Reshaping a nanobody against a Chitinophaga TPR protein

The surface this nanobody covers lies near the C-terminal end of the target sequence, which comes from a TPR repeat-containing protein of Chitinophaga. It is mostly helical, with small hydrophobic patches set among polar and charged side chains, and it runs out into a short tail. All structures here are computed, and every verdict on binding is a prediction from a modeled interface, not a measurement.

Target sequence: MLNMVLELSPNDGVAYNNRGYVKYKKNDLKEALKDIERAIKYYPANSYAFRNRALIYFAMKQPDKACVDLQRAIQLGFTPMYGNEVQELLEKHCLLNGTH

Starting nanobody: QVQLVESGGGLVQAGGSLRLSCAASGSITEILNMGWYRQAPGKQREVVATSLPAGVTIYADSVKGRFTISRDNDKNTVDLQMNNLKPEDTADYYCRAAVLTTDTSMRTYWGQGTQVTVSS

In silico complex, binder last:
Amino acid sequence: MLNMVLELSPNDGVAYNNRGYVKYKKNDLKEALKDIERAIKYYPANSYAFRNRALIYFAMKQPDKACVDLQRAIQLGFTPMYGNEVQELLEKHCLLNGTH
Amino acid sequence: QVQLVESGGGLVQAGGSLRLSCAASGSITEILNMGWYRQAPGKQREVVATSLPAGVTIYADSVKGRFTISRDNDKNTVDLQMNNLKPEDTADYYCRAAVLTTDTSMRTYWGQGTQVTVSS
């Protein structure tokens, strides 16, 4: 089980990222966020983990935090590595007529 | 607080060029993006060009090949070089910056705008 592996290997940021995404897909948003935050702690350069946290923040109705995370993913090289998904999300949700 | 100061607008003949400049100042931890928006009378404000992190740029289809955005992270400035201007480029142009606050959130700041008028 992913839970048992992560308990035994806490510095495996990739495994925390994968488990967090599974929890996100099951709509377990608070537990997903905990896993993704640990993933970022152990692998802070993982652009995909910031993309995942942005999705979680959107589902939690926290778009400002999501938009920060999308831009972190771009900063970390998401677009040349994985394509335009994050850029498209930014265009749709973060660059339109914003509030202060 | 952050202030955006715009310059470079004016009246120009069709086919001409203008360069807009915008400088951000104030309490800035990190600028996440800077860009230019425009609004013509009776129209909605639209994105013209945006400079995102890591050199990623976005342009409206109507300005691709004619406008170039450039950003200087050391000076917190963003410029828009506008070439081959057309009457339909006539609008108020606004600088926008998304700035990371001291927590994990961001705030959006706008300049006061600079008018660009392109005569035929």

Numbering is sequential along each chain and follows no antibody scheme. In the starting model, the binder's CDR1 loop lies against target V68, Q71, R72 and Q75, while CDR2 reaches from target Q71, I74 and Q75 across to Q87, E91 and L95. CDR3 meets target C67, V68 and C94. Every substitution is made in the binder, and each trial is compared with the reference, the best design so far.

Q: Trial 1 pairs V56R in CDR2 with T104D in CDR3. What do the two new charges do?

A: They are predicted to destabilize the complex severely. In the reference, binder V56 rests on target I74, and binder T104 only grazes target K65 and V68. The variant has no reliable pose, so its contacts are unknown. Arginine may be a poor partner for isoleucine, but either substitution could be responsible.

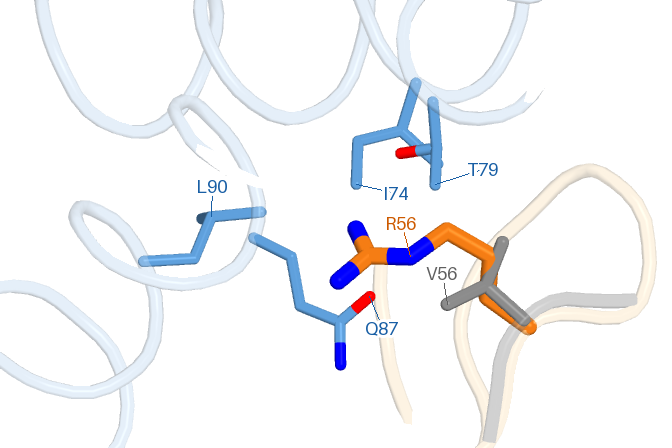
V56R is laid on the reference pose, with the old side chain gray, the new one orange, and target I74, T79, Q87 and L90 blue. Dashes in these pictures mark polar contacts in a single prediction; the discussion ignores those that don't recur across predictions.

Q: How does L32N, in CDR1, fare in trial 2?

A: Predicted binding is much weaker. The leucine sits against target V68 and Q71, and the variant cannot be placed with confidence. Asparagine is similar in size but polar, which suggests that this spot depends on hydrophobic contact.

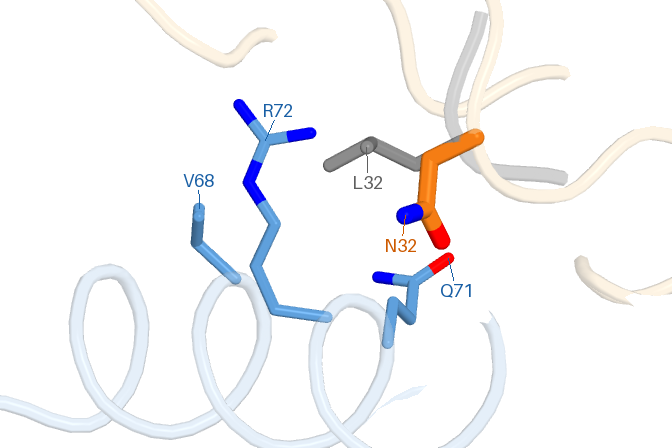
L32N is overlaid on the reference pose near target V68, Q71 and R72.

Q: Trial 3 makes N33E, one position along. What follows?

A: It is predicted to diminish binding sharply. Binder N33 hydrogen-bonds to target Q71, and no dependable pose emerges with glutamate. The new side chain is longer, negatively charged and unable to donate a hydrogen bond, any of which might matter here.

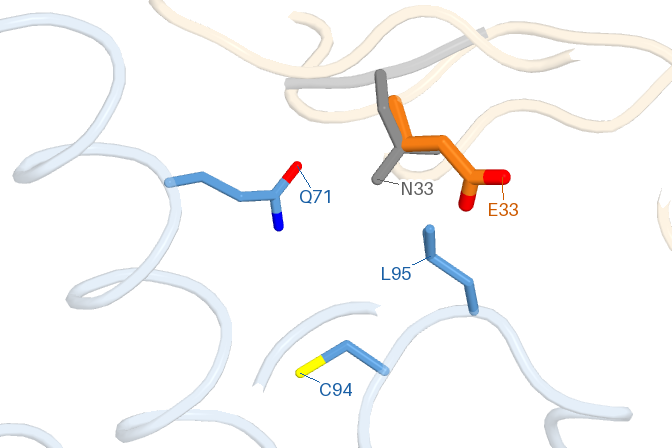
N33E is set on the reference pose beside target Q71, C94 and L95.

Q: What comes of I58N/L100W, in CDR2 and CDR3, in trial 4?

A: Predicted binding is greatly reduced. Binder I58 lies along target Q87 and E91, whose polar tips sit on hydrocarbon stems, and binder L100 touches target V68. The variant's placement is uncertain. Asparagine may offer too little nonpolar surface, or tryptophan too much bulk.

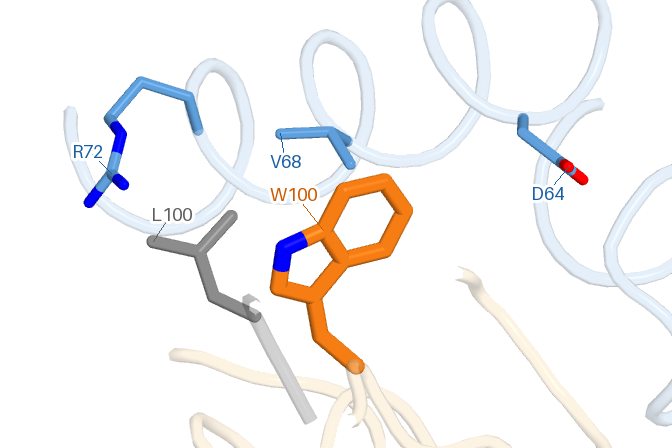
L100W is shown with target D64, V68 and R72.

Q: Trial 5 returns to CDR1 with L32F. How does an aromatic ring compare?

A: Predicted binding is weaker, though the drop is smaller than with L32N. There is no trustworthy pose to show whether the ring keeps leucine's contacts with target V68 and Q71. Together, the two trials suggest that hydrophobicity helps here and that shape also counts. The starting design remains the reference.

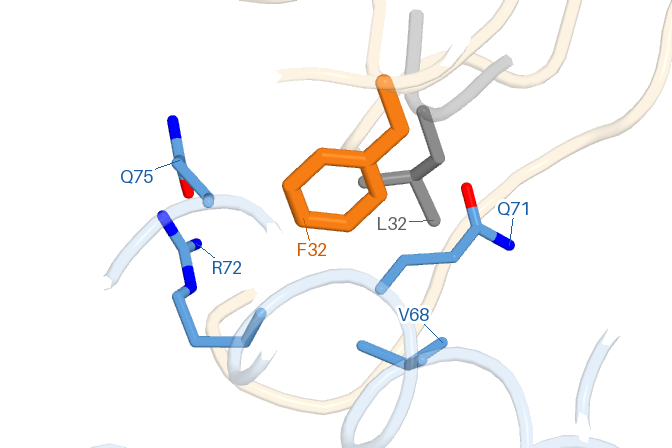
L32F appears beside target V68, Q71, R72 and Q75.

Q: What does T108I, in CDR3, do in trial 6?

A: It is predicted to boost binding strongly, and the variant becomes the reference. Threonine only brushes T99 and H100 in the target's tail, whereas isoleucine packs against target H100. Both side chains branch close to the backbone, but isoleucine swaps the hydroxyl for more hydrocarbon, plausibly a better surface for a histidine ring. Elsewhere, binder L52 gains contact with target L90 and binder L100 loses contact with target V68, so a wider settling of the interface may contribute.

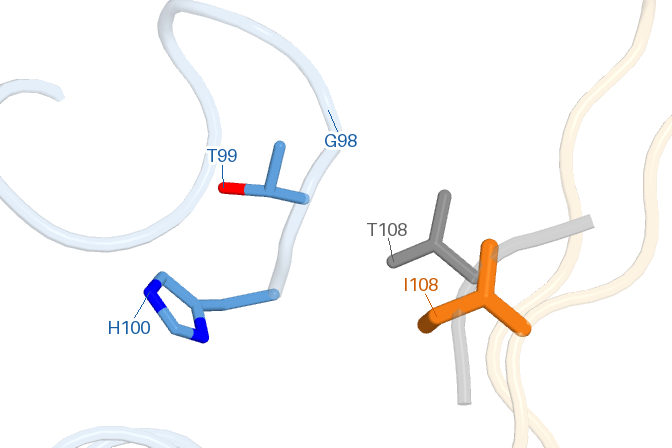
T108I is shown with target G98, T99 and H100.

Q: Trial 7 changes CDR1 and CDR3 together with N33Y/M106Q. What is the result?

A: Predicted binding is improved, and both substitutions join T108I in the reference. At binder position 33, the hydrogen bond to target Q71 gives way to a ring that lies against target Q71 and L95. Binder M106 touches target V68 and H100 in the outgoing reference. The glutamine instead nestles against target D64 and C67, hydrogen-bonding to D64 and also pairing with it backbone to backbone.

Around these sites, binder L32 gains a backbone hydrogen bond to target Q71, and binder L52 reaches target I74. Binder R96 gains a hydrogen bond to the target backbone at C94 and drops one at H100. Binder E30 loses its hydrogen bond to target Q75, and binder Y37 its contact with target G98. Tyrosine's broad face and glutamine's amide both look suited to their partners, but the gain cannot be assigned to either alone.

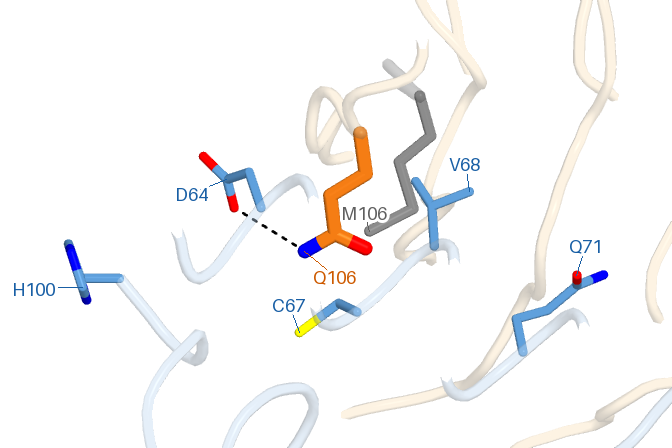
M106Q is shown among target D64, C67, V68, Q71 and H100.

Q: How does the design respond to L52S, in CDR2, in trial 8?

A: Predicted binding is far weaker. Binder L52 spans target I74 and L90, both hydrophobic. The variant finds no convincing pose, and serine is probably too short and polar to cover that patch.

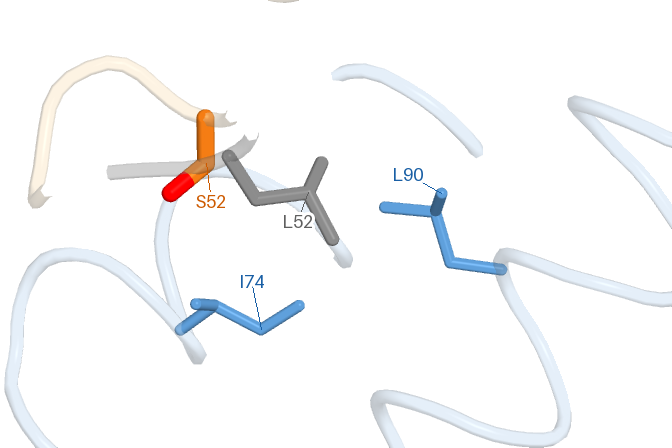
L52S is laid on the reference pose next to target I74 and L90.

Q: Trial 9 stays in CDR2 with A54Q/I58H. What happens?

A: The pair is predicted to destabilize the complex markedly. Binder A54 only skims target I74 and Q75, while binder I58 leans on target Q87 and E91. The new contacts cannot be read reliably. Glutamine might crowd the loop, or histidine might fit less well than isoleucine.

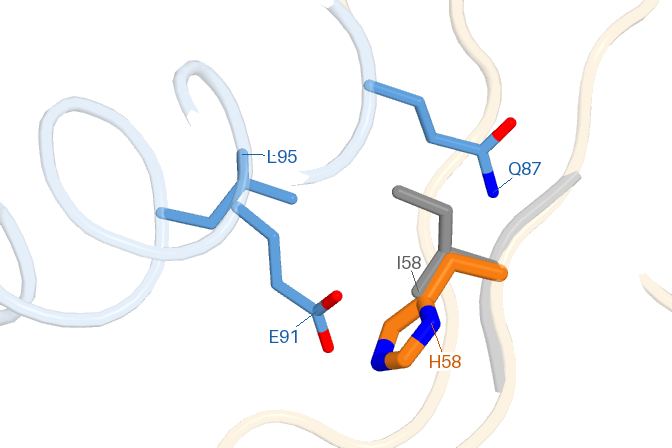
I58H is overlaid on the reference pose by target Q87, E91 and L95.

Q: What is the effect of Y33I, in CDR1, in trial 10?

A: Predicted binding is sharply reduced. The tyrosine bridges target Q71 and L95, and with isoleucine the pose is in doubt. Given the glutamate result as well, this position seems to prefer an uncharged side chain with a polar group over a charged or purely aliphatic one.

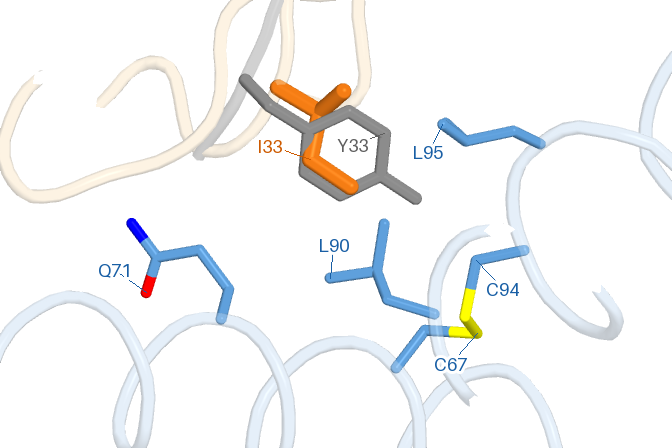
Y33I is set on the reference pose among target C67, Q71, L90, C94 and L95.

Q: Trial 11 makes A54Q/R96F, in CDR2 and CDR3. Where does that lead?

A: It is predicted to diminish binding greatly. Binder R96 hydrogen-bonds to the target backbone at C94 and G98, whereas binder A54 makes little contact. No firm pose results. A phenylalanine side chain cannot form those bonds, but A54Q also appears in trial 9 and may share the blame.

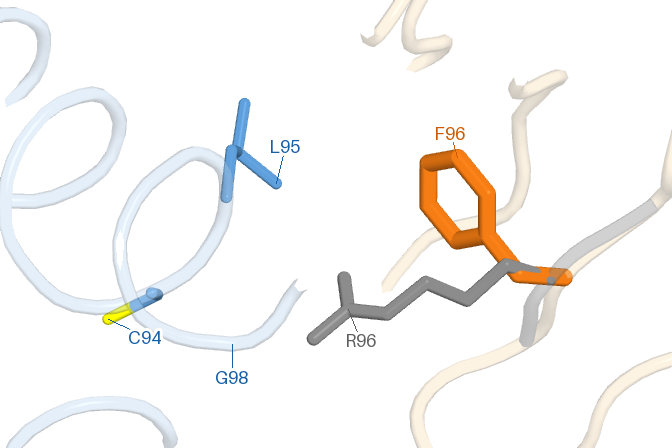
R96F is laid on the reference pose near target C94, L95 and G98.

Q: How does L32D/I58V, in CDR1 and CDR2, turn out in trial 12?

A: Predicted binding is much weaker. Binder L32 covers target V68 and Q71, and binder I58 meets target Q87 and E91, but the variant's arrangement is unresolved. A charge beside target V68 is a likely cost, in line with L32N, although shortening isoleucine to valine could add to it.

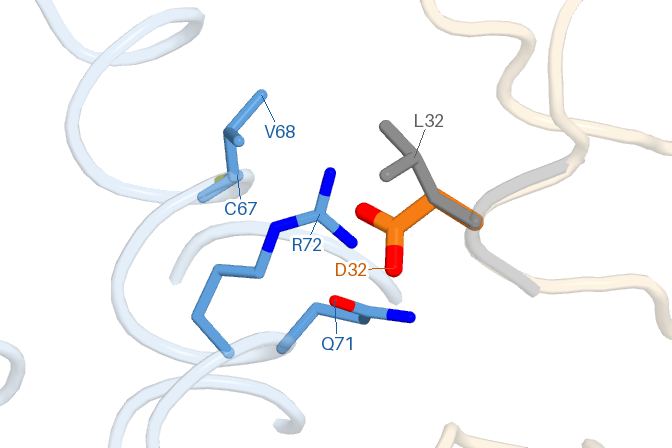
L32D is overlaid on the reference pose with target C67, V68, Q71 and R72.

Q: Trial 13 makes Q106V in CDR3. What does valine bring?

A: It is predicted to destabilize the complex heavily. Binder Q106 hydrogen-bonds with target D64 and fits against target D64 and C67. The variant yields no credible pose. Valine is shorter and lacks an amide, so reach and hydrogen bonding probably matter here.

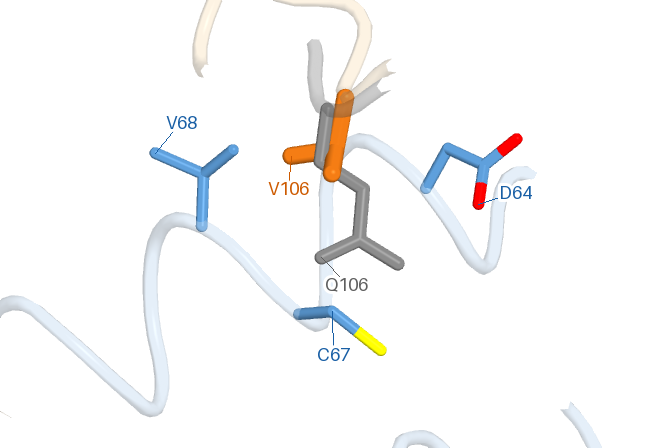
Q106V is set on the reference pose beside target D64, C67 and V68.

Q: What about E30Q/V56H, in CDR1 and CDR2, in trial 14?

A: Predicted binding is reduced by a wide margin. Binder E30 forms a salt bridge with target R72, and binder V56 now touches target I74 and Q87. The variant cannot be positioned reliably. Glutamine removes the charge that the bridge needs, while histidine puts a polar ring at a small hydrophobic contact, and their effects cannot be separated.

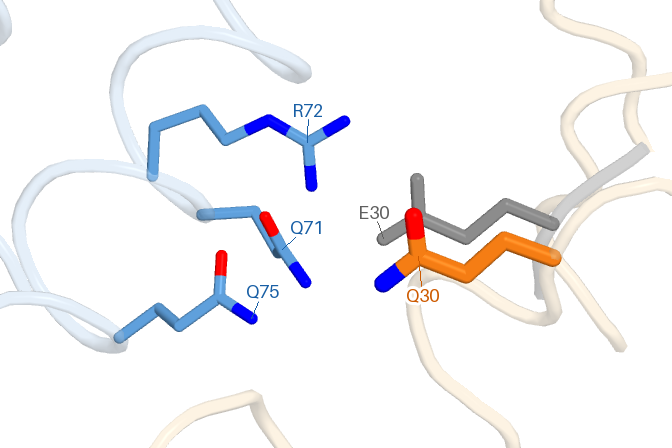
E30Q is laid on the reference pose near target Q71, R72 and Q75.

Q: Trial 15 combines A54P/R96F. How does this pairing behave?

A: Predicted binding is far weaker. Here the new contacts can be read: binder P54 settles against target Q75, which alanine only grazes. Binder F96 scarcely reaches target L95, and arginine's hydrogen bonds to the target backbone at C94 and G98 are gone.

Other residues shift too. Binder Y33 trades its packing against target Q71 for a hydrogen bond to the backbone of target C94. Binder Y37 gives up its bond to target L95 and touches target L96, and binder P53 swaps packing against target Q71 for a backbone hydrogen bond to it. New contacts evidently need not make up for old ones. Losing the arginine is a plausible cause, though proline may also distort CDR2.

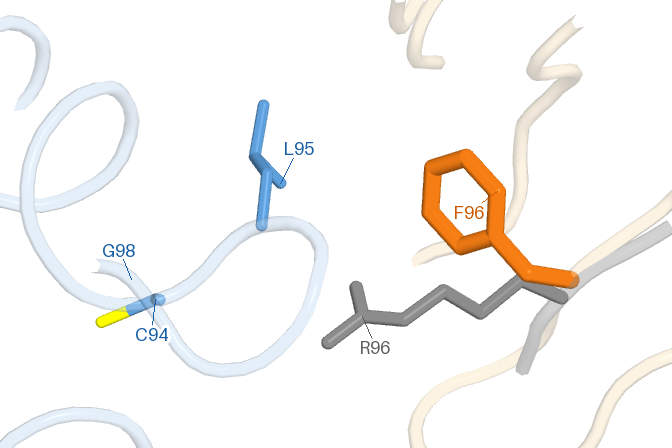
R96F is shown with target C94, L95 and G98.

Q: Trial 16 makes R96K alone. What happens when one positive side chain replaces another?

A: The swap is predicted to diminish binding steeply. Without a secure pose, there is no telling whether lysine reaches the target backbone at C94 or G98. Charge alone appears insufficient, perhaps because arginine's flat, branched tip can donate hydrogen bonds across a wider span.

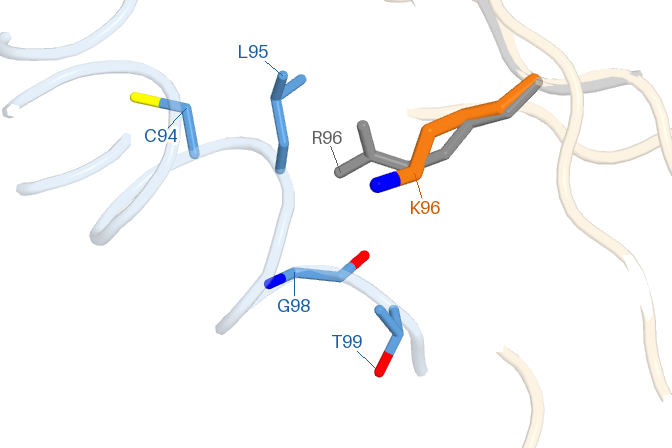
R96K is overlaid on the reference pose by target C94, L95, G98 and T99.

Q: What does L32Q/I58K do to the design in trial 17?

A: Predicted binding is greatly reduced, and the variant's pose is unclear. Both positions lose a branched hydrocarbon, one facing target V68 and Q71, the other target Q87 and E91. Lysine could in principle pair with target E91, but no net benefit shows. Binder I58 has changed only alongside other residues, so its own importance is uncertain.

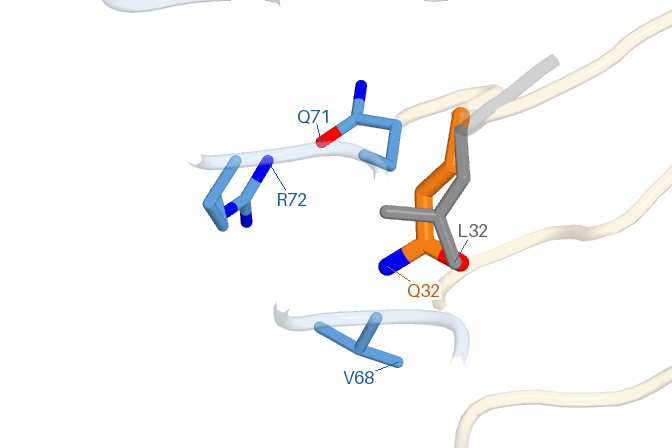
L32Q is set on the reference pose next to target V68, Q71 and R72.

Q: Trial 18 makes L52R in CDR2. How does a longer side chain fare?

A: It is predicted to destabilize the complex severely. Leucine's contacts with target I74 and L90 give way to an uncertain placement. Since small serine and long arginine both do badly, the likely requirement is nonpolar character with a suitable fit.

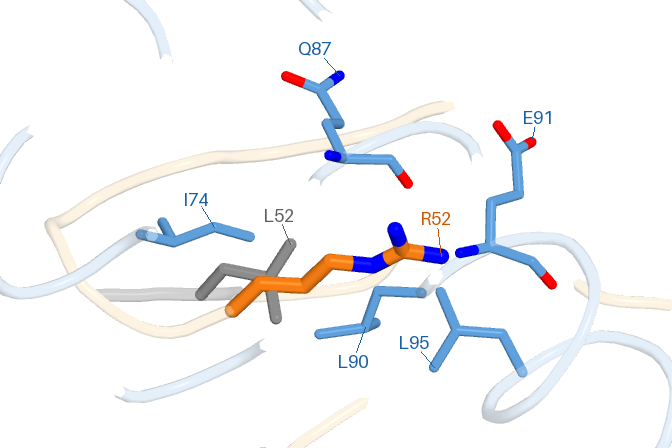
L52R is laid on the reference pose among target I74, Q87, L90, E91 and L95.

Q: What results from P53L/S105N, in CDR2 and CDR3, in trial 19?

A: Predicted binding is much weaker. Binder P53 tucks against target Q71, I74 and Q75, and binder S105 lies against target D64. The variant has no well-defined pose. Both replacements add bulk, and leucine also removes proline's restraint on the backbone, so crowding or a looser loop could be at work.

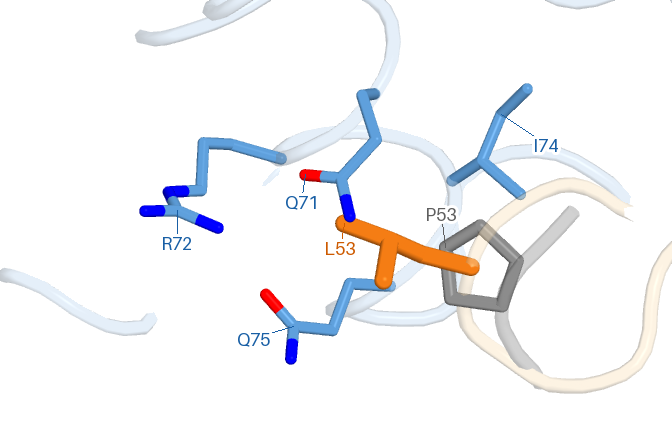
P53L is overlaid on the reference pose beside target Q71, R72, I74 and Q75.

The best design overall is the reference from trial 7, carrying N33Y/M106Q/T108I. Its predicted binding is far stronger than that of the starting nanobody, and its interface is modeled with confidence.

Final nanobody: QVQLVESGGGLVQAGGSLRLSCAASGSITEILYMGWYRQAPGKQREVVATSLPAGVTIYADSVKGRFTISRDNDKNTVDLQMNNLKPEDTADYYCRAAVLTTDTSQRIYWGQGTQVTVSS

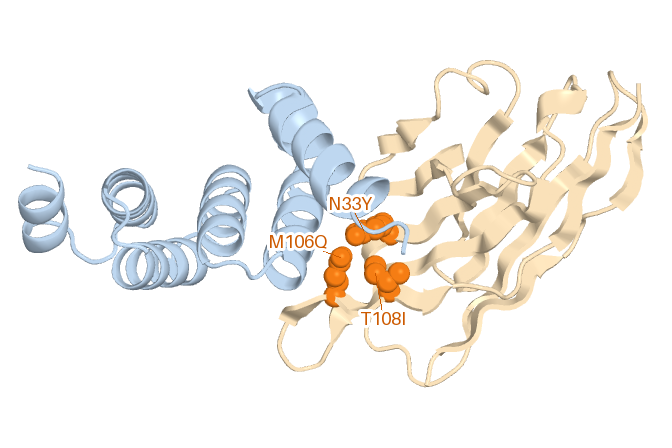
The whole final complex shows the target in pale blue and the binder in pale orange, with the N33Y/M106Q/T108I side chains as orange spheres.

For this target, the predictions favor closely fitted nonpolar side chains over the helices. Leucine is preferred at binder position 32, against target V68 and Q71, and at position 52, across target I74 and L90. Binder Y33 spans target Q71 and L95, and binder I108, the one gain traced to a single substitution, adds hydrocarbon near the target's tail. Binder P53, V56, I58 and L100, which touches target V68 again in the final model, extend the packing, although the evidence for them comes only from paired substitutions.

Around that packing, the predictions favor specific polar partners: arginine at binder position 96 for the target backbone at C94 and G98, glutamine at 106 for target D64 and, less certainly, glutamate at 30 for target R72. They argue against polar or charged replacements for binder L32 and L52, phenylalanine at 32, glutamate or isoleucine at 33, valine at 106, and even the conservative change to lysine at 96.